The target was an N-acetyltransferase domain-containing protein from Priestia koreensis.

Target sequence: MQSIHSSLDYFITTDQELFDQSFICDYLHNTSYWAKGRPYDVIQKSIHNSLSFGLFKGSPSNKKQVGFARLVTDQATFAYLADVFVVEVERGQGLGKWMVETVLTHPEISDIKRVMLVTNDAHDLYAQFGFTSLATPEKVMELKRQRP

Starting antibody Fv (heavy chain H: and light chain L:, each numbered sequentially): VH: DVQLQESGPSLVKPSQTLSLTCSVTGDSVTTRFWSWIRKFPGNRLEYMGYVSFFGFAVYNPSLKSRISITRDTSKNQYYLDLNSVTTEDTATYYCANERGYYWGQGTLVTVSA VL: DIVLTQSPATLSVTPGNSVSLSCRASQSVKRFLHWYQQKSHESPRLLIKYISTLHSGIPSRFSGSGSGTDFTLSINSVETEDFGMYFCQQGRDYLPTFGGGTKLEIK

Predicted structure:
């Protein structure tokens, strides 16, 4: 499934055959603050098992990947938005906001009652989409494991 | 009560830009997706595109080079601009919300010399 | 692109009889298939959403069925106010598209 930007030379796709796997892995492993050091095989497994979105400059026949996002989801009751990025040189054009809107309006996602995320520094971006801090954070529990 | 009303010219000359306004009452243009749909003389419906509640637009690929859908949140209106029209663009134009629960009455636009 | 093909193009029926209208998709649209009615000089109205869910205020003589690529709108005991155009629409993509329509007319 594909969305073409209305005025800029960019598109978003969920077709993972078009993804630049090395680009996604390099960015998450080396550049992201939240996934730094994540093994490449773990990244690839997460892409495959998620509803994943690639942001591309150009056209499908002449493309350069410049961003990514993924949803961990059953496409029915819950989604977790993860690994959202746009490369620094492409920021400032509203592409991040467009990608998040495209993710949240996917036909399988748009009626999901609960979408969650974690962010250190993008609260203002996600607040525009209606994300808020947890009303009752004590109801949310986690199991943290050390890497093997 | 949500109500939609189209307004604009009923006659446009070939090669000009068709510009229509949809006025929305009973809801805000920032709370829904708002669409333009047209019906040709042969009773075929075409979904032209929509503007989202965040202000992004999605267009029919067949119209991509000619279409613009925008909004004005202060006037609670959204707009259709269709460039370089031909007689094949003669149709009844509707504004509607994304779920098709609310439709304008439609406005016939004729493209003729 | 997902192409919706509706058949027949025109269907003539005597009021009181039942009819079925066909919509076929070029690829699966999953549950994202909707039906609209448009009477002469009126705006379209939503009849059925998600294959089979009747929209609020629509008479129970309307029903929808099908799956994947093949869908049917059924009208049990057609009434005189039912004549007009019927369109299927897919919502599987970010941009919805319509079928070519079926005209229901008096026999």
């Amino acid at each position: 499934m594909q969305s073409i930007h209305s005025s800029l030379d960019y598109f978003i796709t969920t077709d993972q055959e078009l993804f630049d796997q090395s680009f996604i892995c390099d960015y998450l492993h080396n550049t992201s603050y939240w996934a730094k050091g994540r093994p490449y095989d773990v990244i690839q497994k997460s892409i495959h098992n998620s509803l994943s979105f690639g942001l591309f400059k150009g056209s499908p026949s002449n493309k350069k990947q410049v961003g990514f996002a993924r949803l961990v989801t059953d496409q029915a009751t819950f989604a977790y938005l993860a690994d959202v990025f746009v490369v620094e040189v492409e920021r400032g054009q509203g592409l991040g906001k467009w990608m998040v809107e495209t993710v949240l309006t996917h036909p399988e996602i748009s009626d999901i009652k609960r979408v969650m995320l974690v962010t250190n520094d993008a609260h203002d971006l996600y607040a525009q989409f209606g994300f808020t801090s947890l009303a009752t954070p004590e109801k949310v529990m986690e199991l943290k494991r050390q890497r093997p | 009560d949500v109500q939609l009303q189209e307004s604009g010219p009923s006659l446009v000359k070939p090669s000009q830009t068709l510009s229509l306004t949809c006025s929305v009452t009973g809801d805000s243009v920032t709370t829904r997706f708002w669409s333009w749909i047209r019906k040709f003389p042969g009773n075929r419906l075409e979904y032209m595109g929509y503007v989202s509640f965040f202000g992004f637009a999605v267009y029919n690929p067949s119209l991509k080079s000619r279409i613009s859908i925008t909004r004005d949140t202060s006037k609670n209106q959204y707009y259709l601009d269709l460039n370089s029209v031909t007689t094949e663009d003669t149709a009844t134009y509707y504004c509607a919300n994304e779920r098709g629960y609310y439709w304008g009455q439609g406005t016939l636009v004729t493209v003729s010399a | 692109d997902i192409v919706l093909t509706q058949s027949p193009a025109t269907l003539s029926v005597t009021p009181g009889n039942s009819v079925s209208l066909s919509c076929r998709a070029s690829q699966s649209v999953k549950r994202f298939l909707h039906w609209y009615q448009q009477k002469s000089h009126e705006s379209p109205r939503l009849l059925i959403k998600y294959i089979s869910t009747l929209h609020s205020g629509i008479p129970s003589r309307f029903s929808g069925s099908g799956s994947g690529t093949d869908f049917t709108l059924s009208i049990n005991s057609v009434e005189t106010e039912d004549f007009g155009m019927y369109f299927c629409q897919q919502g599987r993509d970010y941009l919805p598209t319509f079928g070519g329509g079926t005209k229901l007319e008096i026999k």

All structures and outcomes described here were predicted by computation, and none was measured.

The first variant combined H:F54M, H:V58E and L:D93E, and predicted binding was sharply down from the template, the best design so far (here, the starting one). H:Phe54 had lain against target Lys97, Glu101, Gln128 and Phe129, whereas H:Val58 had no steady contact and L:Asp93 only grazed target Met1 and Pro107. The variant could not be placed reliably on the target, and this result alone did not separate the edits.

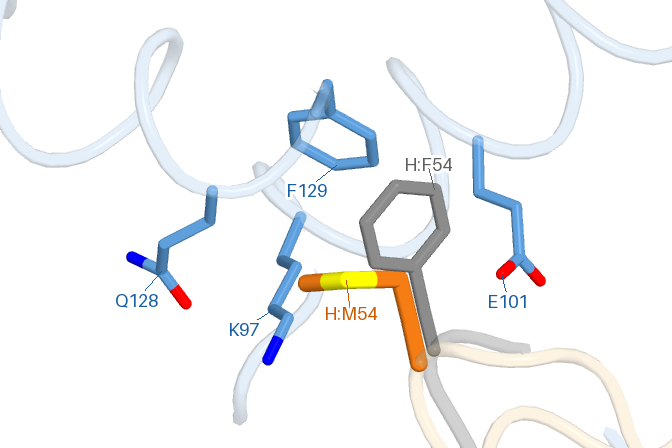
H:F54M is overlaid on the template pose, with the old side chain gray, the new one orange and target Lys97, Glu101, Gln128 and Phe129 blue. Here and below, any dashes link polar atoms that lie close in one sampled model; the description keeps to bonds found in a majority of the models.

With L:K30W and L:R31L, the computed affinity for the target fell steeply. L:Lys30 and L:Arg31 had each formed a salt bridge with target Glu108. No dependable complex emerged, plausibly because two hydrophobic side chains left that carboxylate without its positive partners.

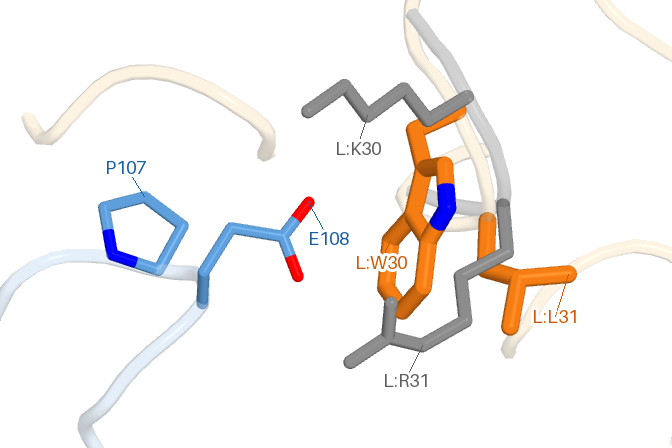
L:K30W and L:R31L are overlaid on the template pose beside target Pro107 and Glu108.

The set H:A57L, L:R92K and L:D93N was notable because it severely impaired predicted binding. H:Ala57 had only brushed target Ser6, as L:Arg92 and L:Asp93 had target Met1 and Pro107. Such marginal contacts did not explain the loss, and the new binding mode was uncertain.

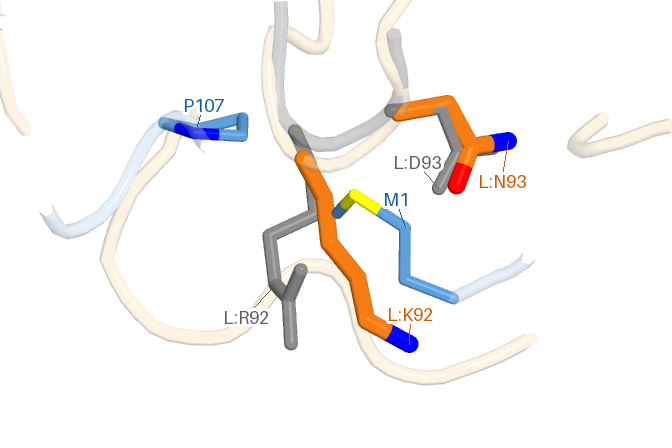
L:R92K and L:D93N are shown with target Met1 and Pro107.

In the H:S52D and H:F56W variant, the modelled association was much weaker than in the template. H:Ser52 had hydrogen-bonded to target Glu101, and H:Phe56 had rested against target Lys97, Trp98 and Glu101. Aspartate may have repelled the glutamate, or the larger indole may have crowded the helix, but there was no trustworthy structure to distinguish these explanations.

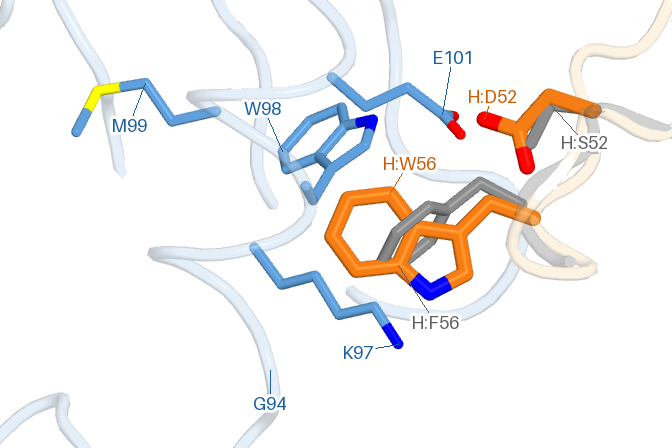
H:S52D and H:F56W are overlaid on the template pose near target Lys97, Trp98 and Glu101.

For H:A57P, L:F32V and L:D93E, the prediction was that binding was far down. The ring of L:Phe32 had covered target Pro107 and Glu108. Valine offers less surface to a proline ring, and proline at H:57 could have distorted its loop, although the variant's placement was too uncertain to show either effect.

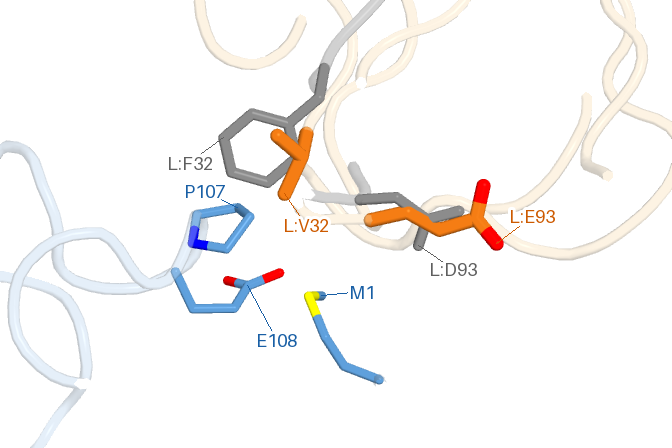
L:F32V and L:D93E are shown with target Met1, Pro107 and Glu108.

With H:Y59R, L:Y50E and L:Y94L, the expected affinity dropped greatly. H:Tyr59 had contacted target Ser6, and L:Tyr50 had hydrogen-bonded to target Asp111. L:Tyr94 had nestled among target Met1, Ser3, Thr102 and His106, with a hydrogen bond to the Thr102 backbone. No clear binding mode remained, perhaps because glutamate repelled Asp111 or leucine could not reproduce the contacts of L:Tyr94.

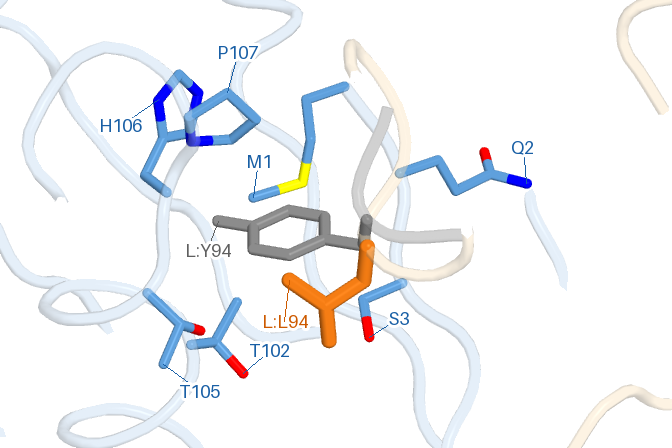
L:Y94L is shown with target Met1, Ser3, Thr102 and His106.

The pair H:F33Y and L:Y50V merited attention because it strongly impaired computed binding. H:Phe33 had leaned on target Thr105, where an added hydroxyl might not have fitted, and the valine side chain could not replace the hydrogen bond from L:Tyr50 to target Asp111. The complex was poorly defined, and either edit could have been responsible.

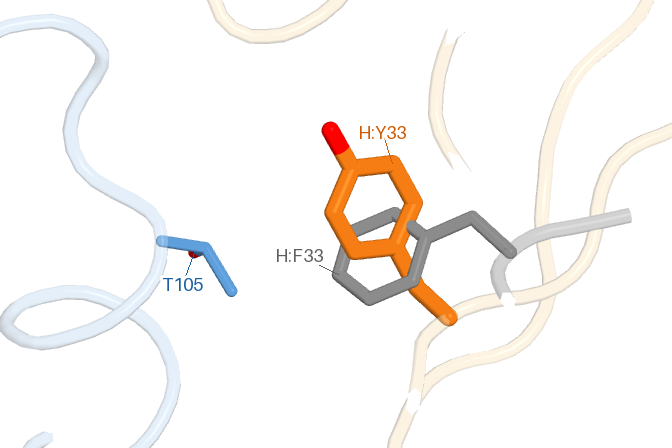
H:F33Y is shown with target Thr105.

In the H:F54M and L:D93E variant, the predicted association was stronger than in the template, and both edits were carried forward. H:Met54 kept the contacts with target Lys97, Glu101, Gln128 and Phe129, including a hydrogen bond from its own backbone to Glu101. L:Glu93 still only skimmed target Met1 and Pro107. Flexible methionine may have fitted this helical surface better, but the unchanged contacts did not explain the gain. The first variant differed from this one only by H:V58E, which tied that earlier loss to the glutamate at H:58.

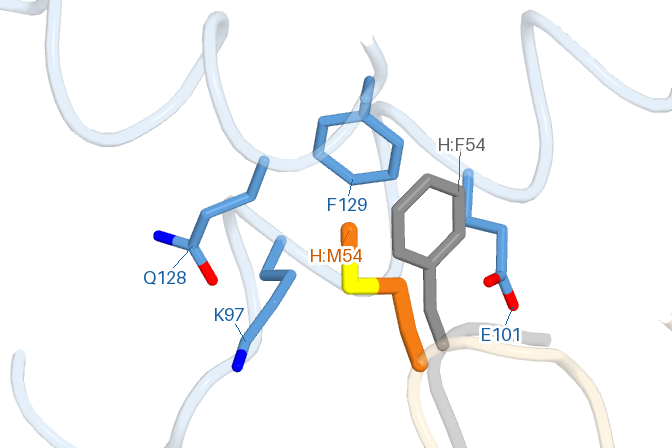
H:F54M is shown with target Lys97, Glu101, Gln128 and Phe129.

For H:Y59R and L:F32W, modelled binding was sharply down from the new template. H:Arg59 stayed against target Ser6 and added a hydrogen bond to its backbone, while L:Trp32 covered target Pro107 and Glu108 as phenylalanine had. The contacts did not account for the loss, and showed that an extra hydrogen bond need not yield a better design.

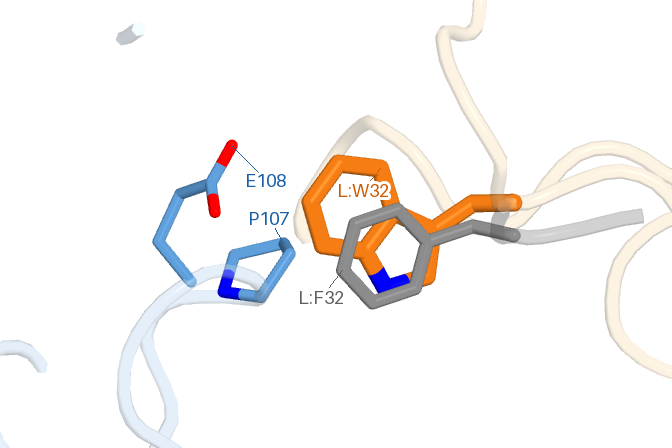
L:F32W is shown with target Pro107 and Glu108.

With L:F32V and L:Y94L, the predicted affinity fell a long way. Both edits replaced aromatic rings with smaller aliphatic groups, one over target Pro107 and Glu108, the other between the target's N-terminus and its Thr102, Thr105 and His106. Reduced packing and loss of the tyrosine's hydrogen bond were plausible reasons why no reliable complex was obtained.

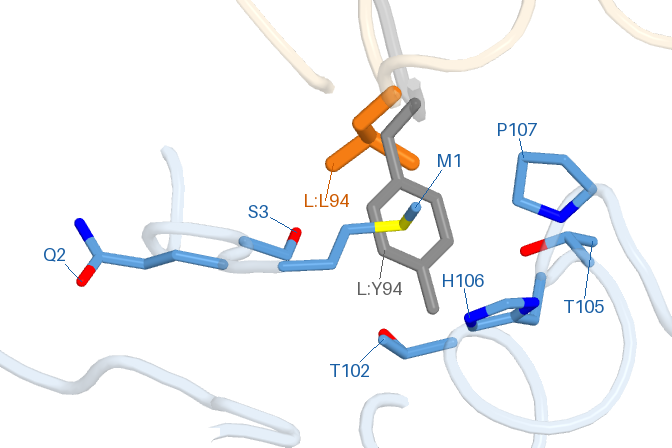
L:Y94L is overlaid on the template pose among target Met1, Ser3, Thr102, Thr105 and His106.

The pair H:F33N and L:Y50L was of interest because it greatly impaired expected binding. In the template, H:Phe33 met target Glu101 and Thr105, a surface that the smaller asparagine would probably cover less well. Leucine, like valine earlier, had no hydroxyl to offer target Asp111. The variant's position on the target was unresolved.

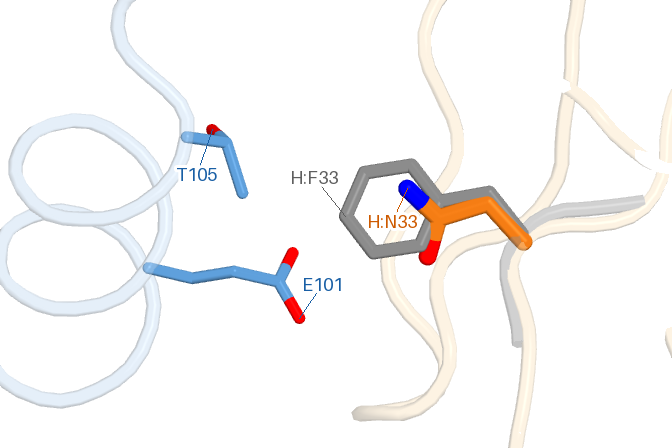
H:F33N is overlaid on the template pose beside target Glu101 and Thr105.

In the H:F33H, H:F53R and H:V58I variant, the computed association was stronger than in the template, and all three edits were kept. H:His33 held the contact with target Thr105 but lost that with Glu101. H:Phe53 had touched target Phe129, whereas H:Arg53 hydrogen-bonded through its backbone to target Glu101. H:Ile58, like valine, scarcely reached target Ser3. A positive charge near Glu101 may have helped, although no salt bridge appeared and no edit was tested alone.

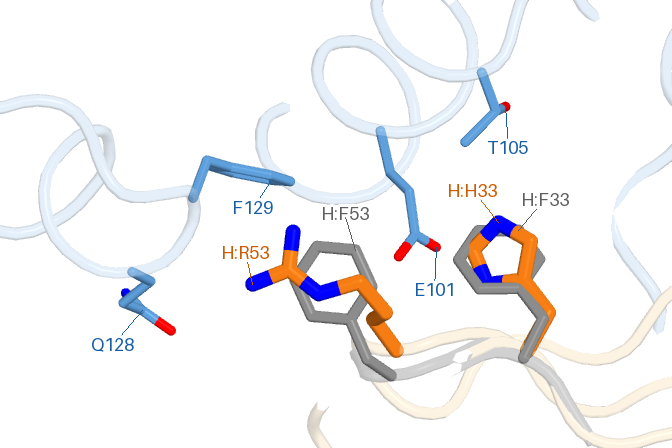
H:F33H and H:F53R are shown with target Glu101, Thr105, Gln128 and Phe129.

For L:F32E and L:Y94Q, predicted binding was heavily down. Glutamate replaced the ring over target Pro107 and Glu108, and probably brought like charges together. Glutamine could form hydrogen bonds but lacked the broad face that L:Tyr94 presented to target Met1, Gln2, Ser3, Thr102, Thr105 and His106. The variant had no well-defined placement.

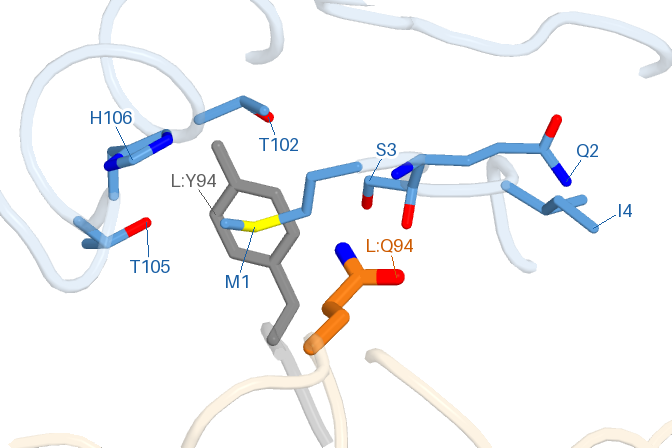
L:Y94Q is overlaid on the template pose among target Met1, Gln2, Ser3, Thr102, Thr105 and His106.

With L:G91P and L:Y94F, the modelled affinity declined steeply. Phenylalanine kept the ring of L:Tyr94 but lacked the hydroxyl that presumably bonded to the target Thr102 backbone. L:Gly91 had made only glancing contact with target Pro107, yet proline there could have reshaped the loop. With two edits and no credible complex, the loss could not be assigned to the hydroxyl alone.

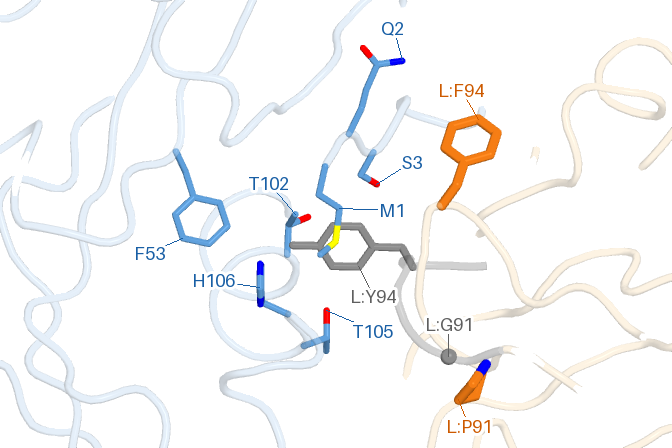
L:G91P and L:Y94F are overlaid on the template pose near target Met1, Ser3, Thr102 and His106.

The pair H:I58N and H:E98W deserved a look because it improved predicted binding, and both edits were retained. H:Glu98 had made no steady contact, whereas H:Trp98 settled against target Thr105. H:His33 switched from packing against Thr105 to hydrogen-bonding with it and regained target Glu101, while H:Arg99 added a hydrogen bond to the target Ser110 backbone. H:Asn58 remained in faint contact with target Ser3. Added packing and removal of a negative charge near an acidic surface made H:E98W the likelier contributor, though it was not isolated.

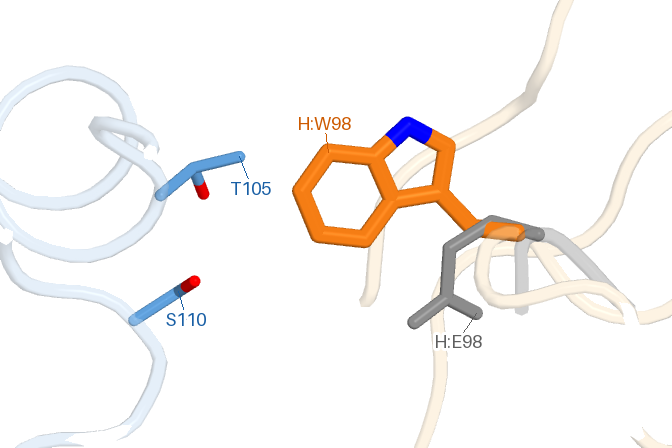
H:E98W is shown with target Thr105 and Ser110.

This last variant was the best overall and was predicted to bind far better than the starting design. It carried H:F33H, H:F53R, H:F54M, H:V58N, H:E98W and L:D93E.

Final sequence: VH: DVQLQESGPSLVKPSQTLSLTCSVTGDSVTTRHWSWIRKFPGNRLEYMGYVSRMGFANYNPSLKSRISITRDTSKNQYYLDLNSVTTEDTATYYCANWRGYYWGQGTLVTVSA VL: DIVLTQSPATLSVTPGNSVSLSCRASQSVKRFLHWYQQKSHESPRLLIKYISTLHSGIPSRFSGSGSGTDFTLSINSVETEDFGMYFCQQGREYLPTFGGGTKLEIK

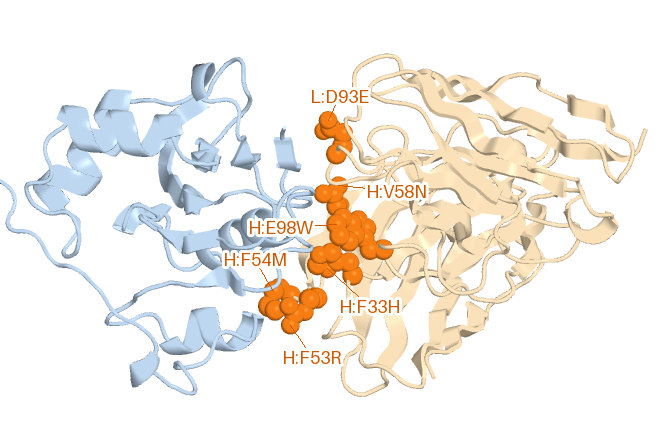
The final complex is shown with the target pale blue, the binder pale orange and the side chains that differ from the start as orange spheres.

Overall, the predictions favored positive or hydrogen-bonding partners for the target's acidic residues: L:Lys30 and L:Arg31 for Glu108, H:Arg99 and L:Tyr50 for Asp111, and H:Ser52 with the backbones of H:Arg53 and H:Met54 for Glu101. Packing was carried by methionine at H:54 and phenylalanine at H:56 around target Lys97, by phenylalanine at L:32 over target Pro107, and by tyrosine at L:94 beside the target's N-terminus and Thr102. At target Thr105, the favored design paired a polar histidine at H:33 with a large tryptophan at H:98.

The predictions disfavored glutamate at H:58, probably for its charge, since valine, isoleucine and asparagine were all accommodated. On the less certain evidence of combined edits, they also argued against acids at H:52, L:32 or L:50, hydrophobic replacements for L:Lys30 and L:Arg31, and exchanging L:Phe32, L:Tyr50 or L:Tyr94 for any of the alternatives tried.